Side-chain changes in a nanobody against a NIPSNAP domain-containing protein

The target is a NIPSNAP domain-containing protein from Actinomycetes.

Target sequence: MNVYLPGEGPGQKKRAGPVQEGGTLSSYMLAQLQLKYGFANLARYEAAMATVRELFESQGITLVAGTVTQVGPLYEAFNLWEIEDQGHLERALRSMMLGDPRALEAMGELDATVEHEQTRFLGSLAFAGSPNTA

Starting nanobody sequence: QVQLVETGGGLVQPGGSLRLSCTASGYTSIFFEMNWVRQAPGKGLEWLSGISYTGLTTVYVDSVKGRFTISRDNAKNTLYLQMNSLQPDDTAVYFCARGVYREEELIFDYWGQGTQVTVSS

Backbone model:
């Protein structure tokens, strides 16, 4: 098994998402998760997510909403996080994984309780307003 | 429970191009980086490229910089490797691998079964 330290390089390129750069923009990450079935599994997932929330909030990432689908696919969850930008998220992830053993434990619990996850990086539309951008 | 499946390999002439795909099923999350690794006949594993969850950070081994491009589509849980200007030395089985950070080390915990790329005239 080879081990490398990613993320280094003078040629790192930024890619803007499909949302325009000229408008006012709040940045979000939406995680859509399919959980394994069962109330015990949901409780286990919630405990792990409480840890994740605490760790992300220590890095300035705010949970806007954590939800479970009431009508639709069973045991489907959505978490909406507010972030400054994708670089902020990457720095937060690195800090958590390097600095706090609870991050690794929570990741193991999510691996055990979640069937699959999809995520999207989102910006606000003008009708919805947005906070100040840096 | 996590499964990774590579596709897109094949026979190509020198100077040609191929695009590899890796589709993930099971859990993937913001904690994991995705990577391409290859193994030439009779050789060890060679890490080629990695991409962060957001796609913001990409890293390449020097021998493929400018020729290979890693990308991902998180809506489809799919990782890509665009390979241009292929040469006979690029002949190998190509694997995708899920990476997990541990104390400044990137450790691969799941691997695909690989797809063969053969570059010959």
């Amino acid at each position: 098994m080879n081990v490398y330290l990613p993320g280094e390089g003078p040629g790192q390129k930024k890619r803007a998402g499909p949302v325009q750069e000229g408008g006012t923009l709040s940045s979000y990450m939406l995680a859509q998760l399919q959980l394994k079935y069962g109330f015990a599994n949901l409780a286990r997932y919630e405990a792990a997510m409480a840890t994740v929330r605490e760790l992300f909030e220590s890095q300035g990432i705010t949970l806007v909403a954590g939800t479970v689908t009431q009508v639709g696919p069973l045991y489907e969850a959505f978490n909406l996080w507010e972030i400054e930008d994708q670089g902020h998220l990457e720095r937060a992830l690195r800090s958590m994984m390097l600095g706090d053993p609870r991050a690794l434990e929570a990741m193991g619990e999510l691996d055990a309780t979640v069937e699959h996850e999809q995520t999207r990086f989102l910006g606000s539309l003008a009708f919805a307003g947005s906070p100040n951008t840096a | 429970q996590v499964q990774l499946v590579e596709t897109g390999g094949g026979l190509v002439q020198p100077g040609g191009s191929l695009r590899l795909s890796c589709t993930a099923s099971g859990y993937t999350s913001i904690f994991f980086e995705m990577n391409w690794v290859r193994q030439a006949p009779g050789k060890g594993l060679e890490w080629l490229s990695g991409i962060s969850y957001t796609g913001l950070t990409t890293v390449y081994v020097d021998s493929v910089k400018g020729r290979f491009t890693i990308s991902r589509d998180n809506a489809k849980n799919t990782l890509y490797l665009q390979m241009n200007s292929l040469q006979p030395d690029d002949t190998a089985v190509y694997f995708c691998a899920r990476g997990v950070y541990r104390e400044e080390e990137l450790i691969f915990d799941y691997w695909g079964q690989g797809t063969q790329v053969t570059v010959s005239s």

All structures and effects on binding described here are computed, not measured.

The first trial is L56Q in the binder's CDR2 (numbering runs sequentially along each chain), where leucine rests against Q86 and E90 of a target helix. Predicted affinity falls, and the starting design remains the incumbent. The variant cannot be placed reliably on the target, so its contacts are unknown. A polar amide may be less suited than leucine to covering the aliphatic stems of those target side chains.

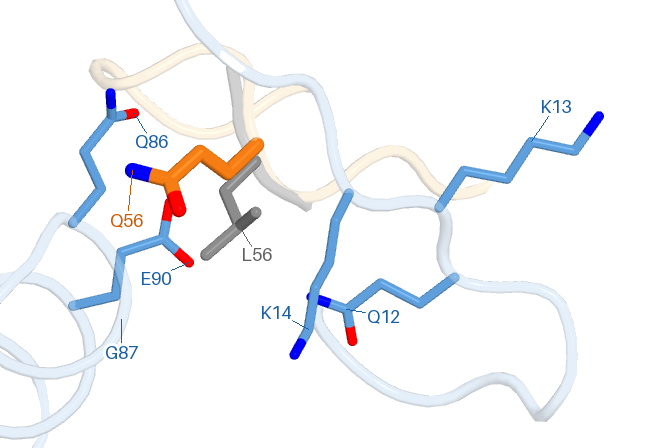
L56Q laid onto the earlier design's pose near target Q86, G87 and E90, with the old side chain in gray, the new one in orange and target residues in blue. Only one of the repeated predictions is pictured each time, with dashes for its possible hydrogen bonds; some don't hold up in repeat predictions, and the text doesn't count them.

V100F changes a CDR3 valine that touches M107 in a target helix. Computed binding goes up, and this variant becomes the incumbent. The phenylalanine keeps M107 and also reaches target L104, about a helical turn away. Elsewhere, binder I30 gains target L89 while binder F31 loses target M96. The larger side chain probably covers hydrophobic surface that valine is too short to reach.

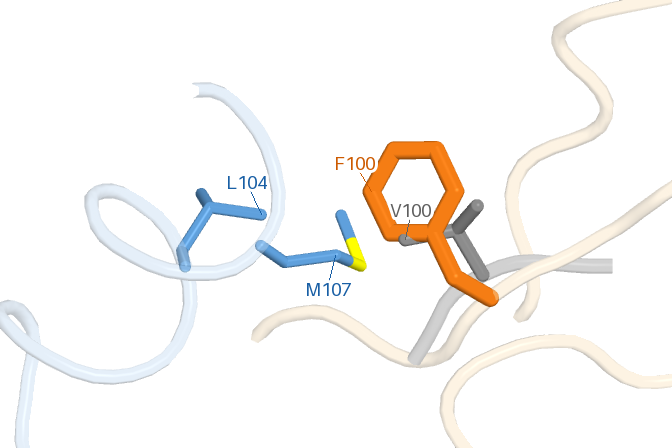
V100F beside target L104 and M107.

In CDR1, S29R replaces a serine that only grazes E117 on a target strand. The change is expected to hurt binding and is dropped. Arginine forms a hydrogen bond to the backbone of E117, but the binder moves. Its G26 and T28 pick up contacts while its Y27 comes away from target L110, D111 and V114, and that lost aromatic packing may outweigh the gains.

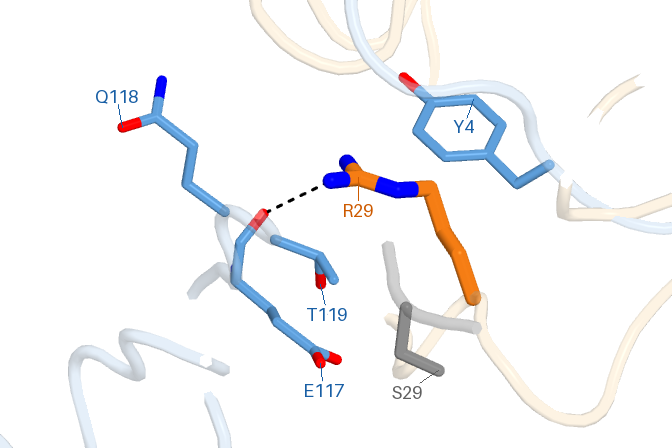
S29R with target Y4, E117, Q118 and T119.

L56K puts lysine in place of the CDR2 leucine lying against target Q86 and E90. Predicted affinity falls sharply, so leucine stays. No dependable pose emerges, and contacts cannot explain the size of the drop. Together with the glutamine result, it suggests that this position needs a nonpolar side chain, even with an acidic target residue close by.

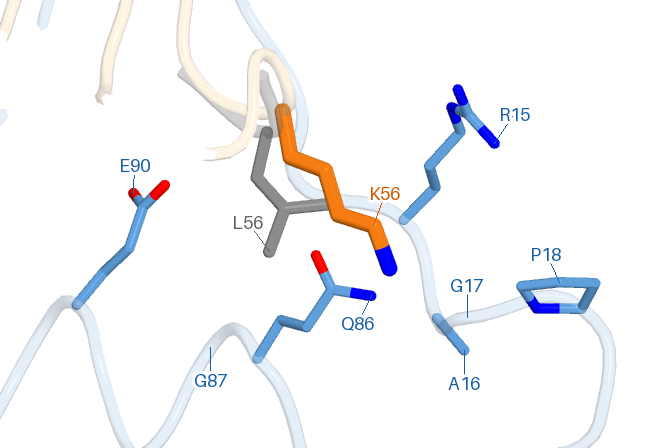
L56K laid onto the earlier design's pose, with target R15, Q86, G87 and E90.

The next trial, S52G, removes the CDR2 side chain that hydrogen-bonds to target E90. The variant is a poorer predicted binder and is set aside. Glycine hardly reaches E90, and the pose changes: the backbone of binder T54 now bonds to E90, but binder I30, L56 and R102 each lose some packing. The serine hydroxyl seems to help hold CDR2 in position on the glutamate.

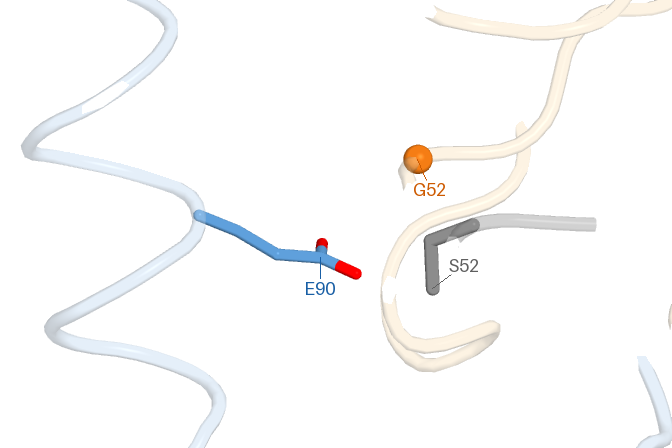
S52G next to target E90.

F32I exchanges a CDR1 ring that lies on target M107 for a branched aliphatic side chain. Computed binding goes down, and the incumbent stands. Isoleucine still touches M107, but the binder settles differently. Although its F31 and F100 gain contacts, its I30 loses target F56, L89 and L93. A flat aromatic ring at position 32 may help seat the rest of the loop.

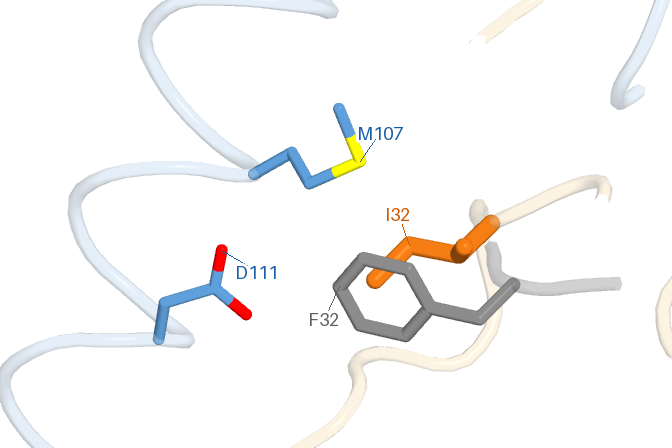
F32I with target M107 and D111.

S52N tries asparagine at the CDR2 serine that bonds to target E90. This is predicted to impair binding and is not kept. Asparagine also bonds to E90, so the local contacts do not explain the result. Farther off, binder E104 leaves target L98, and binder D109 moves away from the like-charged target D111. With glycine also disfavored, the site may need both serine's hydrogen bond and its compact size.

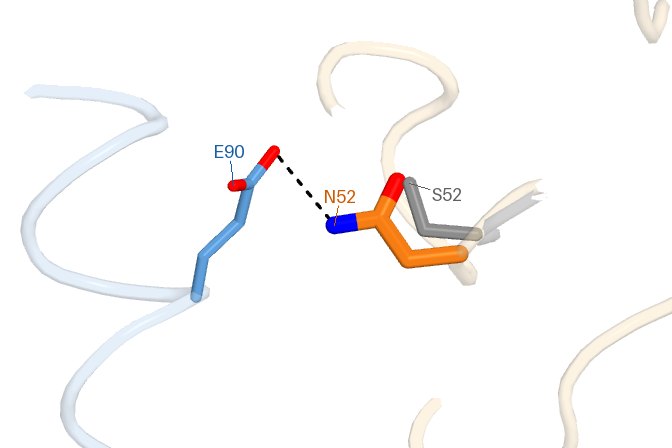
S52N next to target E90.

F31L alters the CDR1 phenylalanine nestled among target L93, M97, M107 and L110, all helical residues. Predicted affinity falls, and phenylalanine is retained. The modelled complex is too uncertain to assign contacts to the leucine. Since both residues are hydrophobic, the likely difference is that the ring fills this broad pocket more completely.

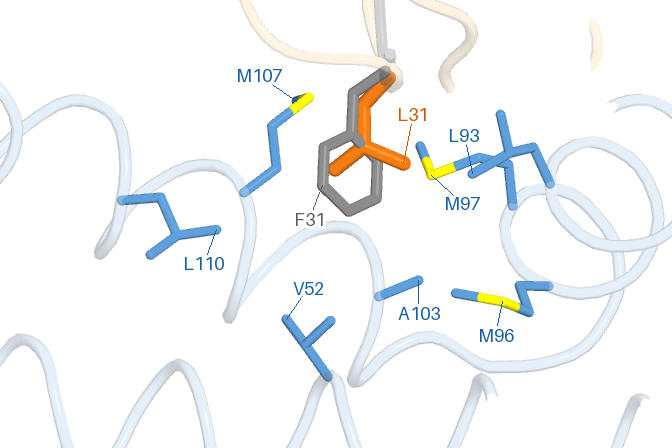
F31L among target V52, L93, M96, M97, M107 and L110.

T54Q lengthens a CDR2 residue that hydrogen-bonds to target E90 and sits against Q86, E90 and F121. The change is expected to hurt binding, so threonine stays. Glutamine keeps the same neighbors but bonds to the backbone of Q86 instead of to E90. The binder shifts, and its I30 loses target L89. Threonine's short reach probably puts a donor just where the carboxylate can accept it.

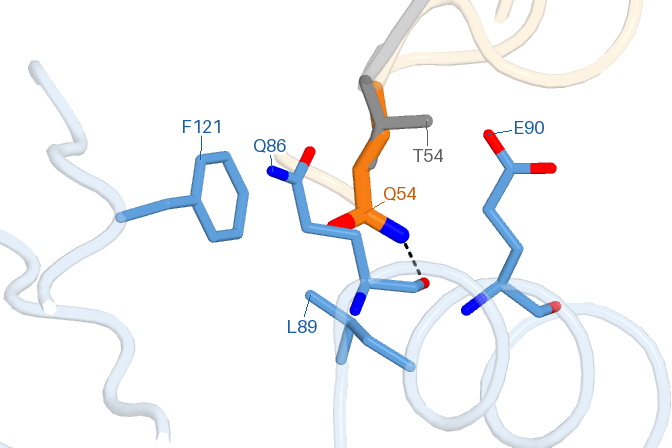
T54Q with target Q86, L89, E90 and F121.

I30V shortens the CDR1 isoleucine that contacts target M29, F56, L89 and L93. Computed binding is essentially unchanged, and the incumbent keeps its place. Valine retains only L93, while binder Y101 and W111 pick up L5 and M1 at the target's N terminus. Those gains may offset the loss, or isoleucine's extra reach may simply add little.

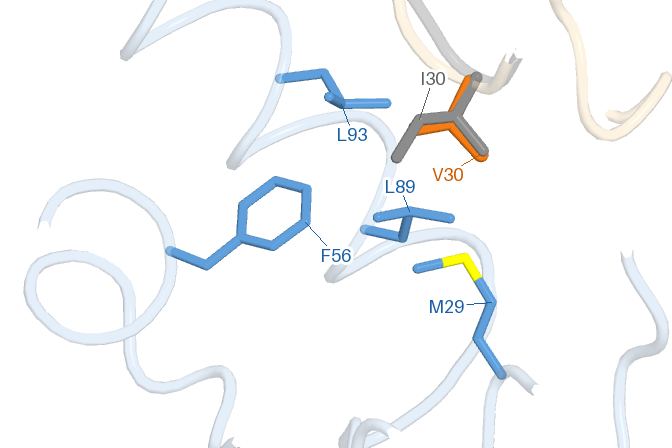
I30V among target M29, F56, L89 and L93.

In CDR2, T57I replaces a threonine that hydrogen-bonds to target E90. The result is a poorer predicted binder, which is discarded. Isoleucine lies against E90 without bonding to it, the pose moves, and the backbone of binder T54 gains a bond to the glutamate. Both side chains are beta-branched, which points to the missing hydroxyl or the added bulk as the likely cause.

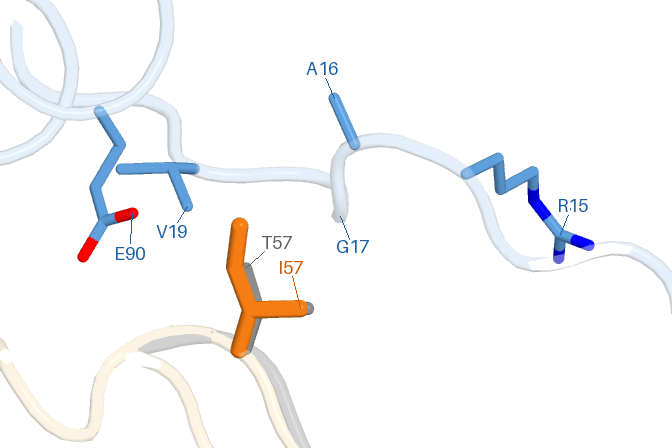
T57I with the old binder laid onto the new pose, near target R15, A16, G17, V19 and E90.

R102Y changes a CDR3 arginine that leans on target L104. Predicted affinity rises, and the change joins V100F in the incumbent. Tyrosine touches both L104 and M97 of the target. Next to it, binder E103 gains a backbone-to-backbone hydrogen bond with M97 and contact with target L98, while binder F31 trades M97 for target M96. A ring plausibly suits this nonpolar patch better than a flexible charged chain, and may help settle CDR3 against the helix end.

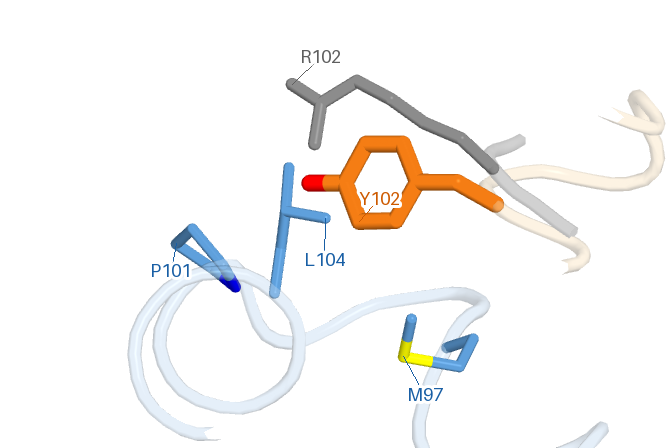
R102Y with target M97, P101 and L104.

S29R is now tried on this new incumbent, where the CDR1 serine still makes only glancing contact with target E117. Computed binding goes down, and serine is kept. This time arginine lies against target L110. The binder is displaced, with its Y27, I30 and F31 losing target V114, L89 and V52 respectively. In both backgrounds, the long side chain appears to gain its own contact at the expense of neighboring CDR1 packing.

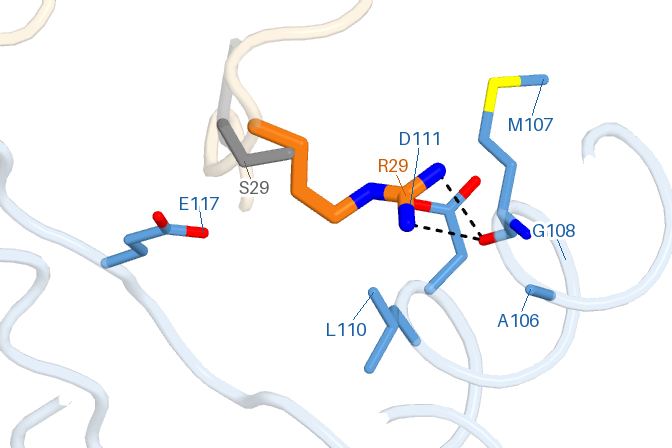
S29R with target M107, L110, D111 and E117.

F32Y adds a hydroxyl to the CDR1 ring resting on target M107. The change is predicted to improve binding and is carried forward. Tyrosine keeps the M107 contact, binder F31 gains target F56, and binder Y53 loses its hydrogen bond to target T119. The new hydroxyl has no evident bonding partner, so the contacts do not fully explain the gain. Set beside the isoleucine result, it fits a preference for an aromatic ring here.

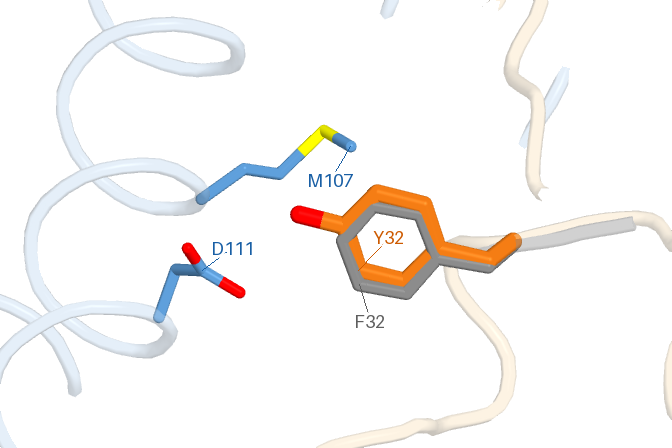
F32Y with target M107 and D111.

E104V replaces a CDR3 glutamate that touches L98 in a target loop. Predicted affinity stays about level, and the change is not adopted. Valine makes no consistent contact with the target. The glutamate's contact therefore seems to contribute little, and a nearby leucine does not ensure that a short hydrophobic side chain will pack.

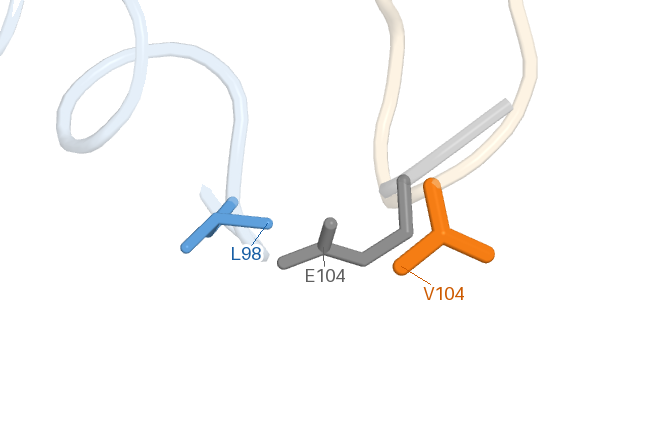
E104V near target L98.

Y53F removes the hydroxyl from the CDR2 tyrosine lying on T119 and F121 of a target strand. The variant is about as good a predicted binder as the incumbent, which stays. Phenylalanine keeps the same packing, though binder Y27 loses a hydrogen bond to target E117. The ring probably does most of the work at position 53.

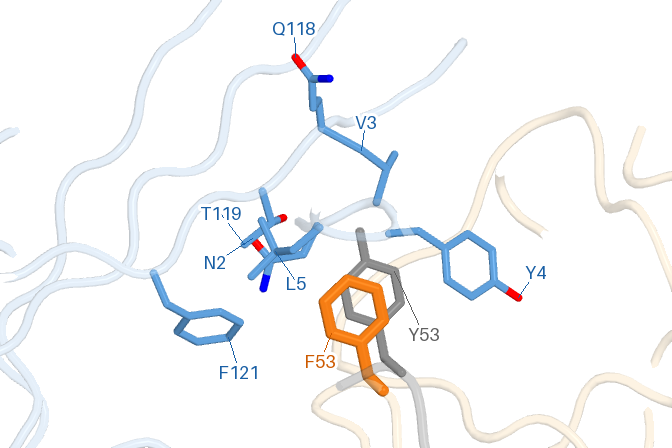
Y53F with target Y4, Q118, T119 and F121.

E103G strips the side chain from a CDR3 glutamate that touches target L98, bonds to the backbone of target G99 and pairs its own backbone with that of target M97. Computed binding hardly moves, and the incumbent is unchanged. Glycine preserves the backbone bond to M97, while the other contacts disappear, as does that of binder E104 with L98. Whatever this position contributes seems to come mainly through its main chain.

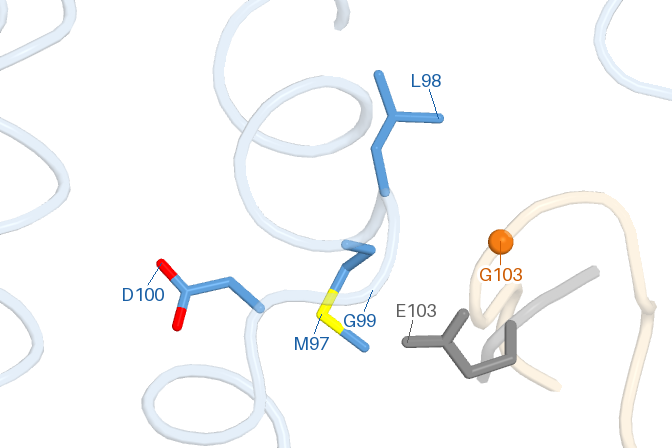
E103G beside target M97, L98, G99 and D100.

The best design overall carries F32Y, V100F and R102Y. It is a far better predicted binder than the starting nanobody, although its modelled interface is only moderately confident.

Final nanobody sequence: QVQLVETGGGLVQPGGSLRLSCTASGYTSIFYEMNWVRQAPGKGLEWLSGISYTGLTTVYVDSVKGRFTISRDNAKNTLYLQMNSLQPDDTAVYFCARGFYYEEELIFDYWGQGTQVTVSS

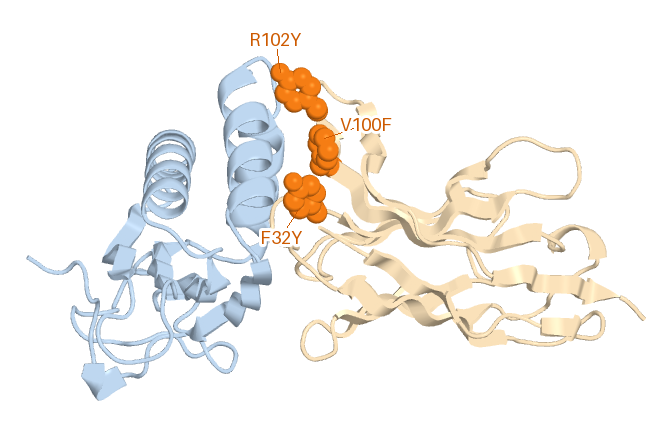
The whole final complex, with the target in pale blue, the binder in pale orange and the side chains changed by F32Y, V100F and R102Y as orange spheres.

The predictions favor a binder that covers the target's methionine- and leucine-rich helices with aromatic rings. In CDR1, that means F31 in the pocket formed by target V52, F56, L93, M107 and L110, and a ring at position 32, preferably tyrosine, on M107. Isoleucine and valine serve about equally at binder position 30. In CDR3, F100 and Y102 extend the cover across target M97, L104 and M107. Binder Y27 lies on target L110, D111, V114 and E117, and binder R98 forms a salt bridge with D111, but no trial tests either directly.

Around target E90, the predictions favor short hydroxyl side chains at binder S52, T54 and T57, with nonpolar L56 alongside. Binder position 53 accepts tyrosine or phenylalanine against target T119 and F121, and the side chains of binder E103 and E104 each appear replaceable.

The changes to avoid, on these predictions, are removing or replacing the hydroxyl donors around E90, putting a polar residue and especially lysine at binder position 56, swapping the rings at 31 or 32 for aliphatic side chains, and placing arginine at 29, where a new contact comes at the cost of the loop's existing packing.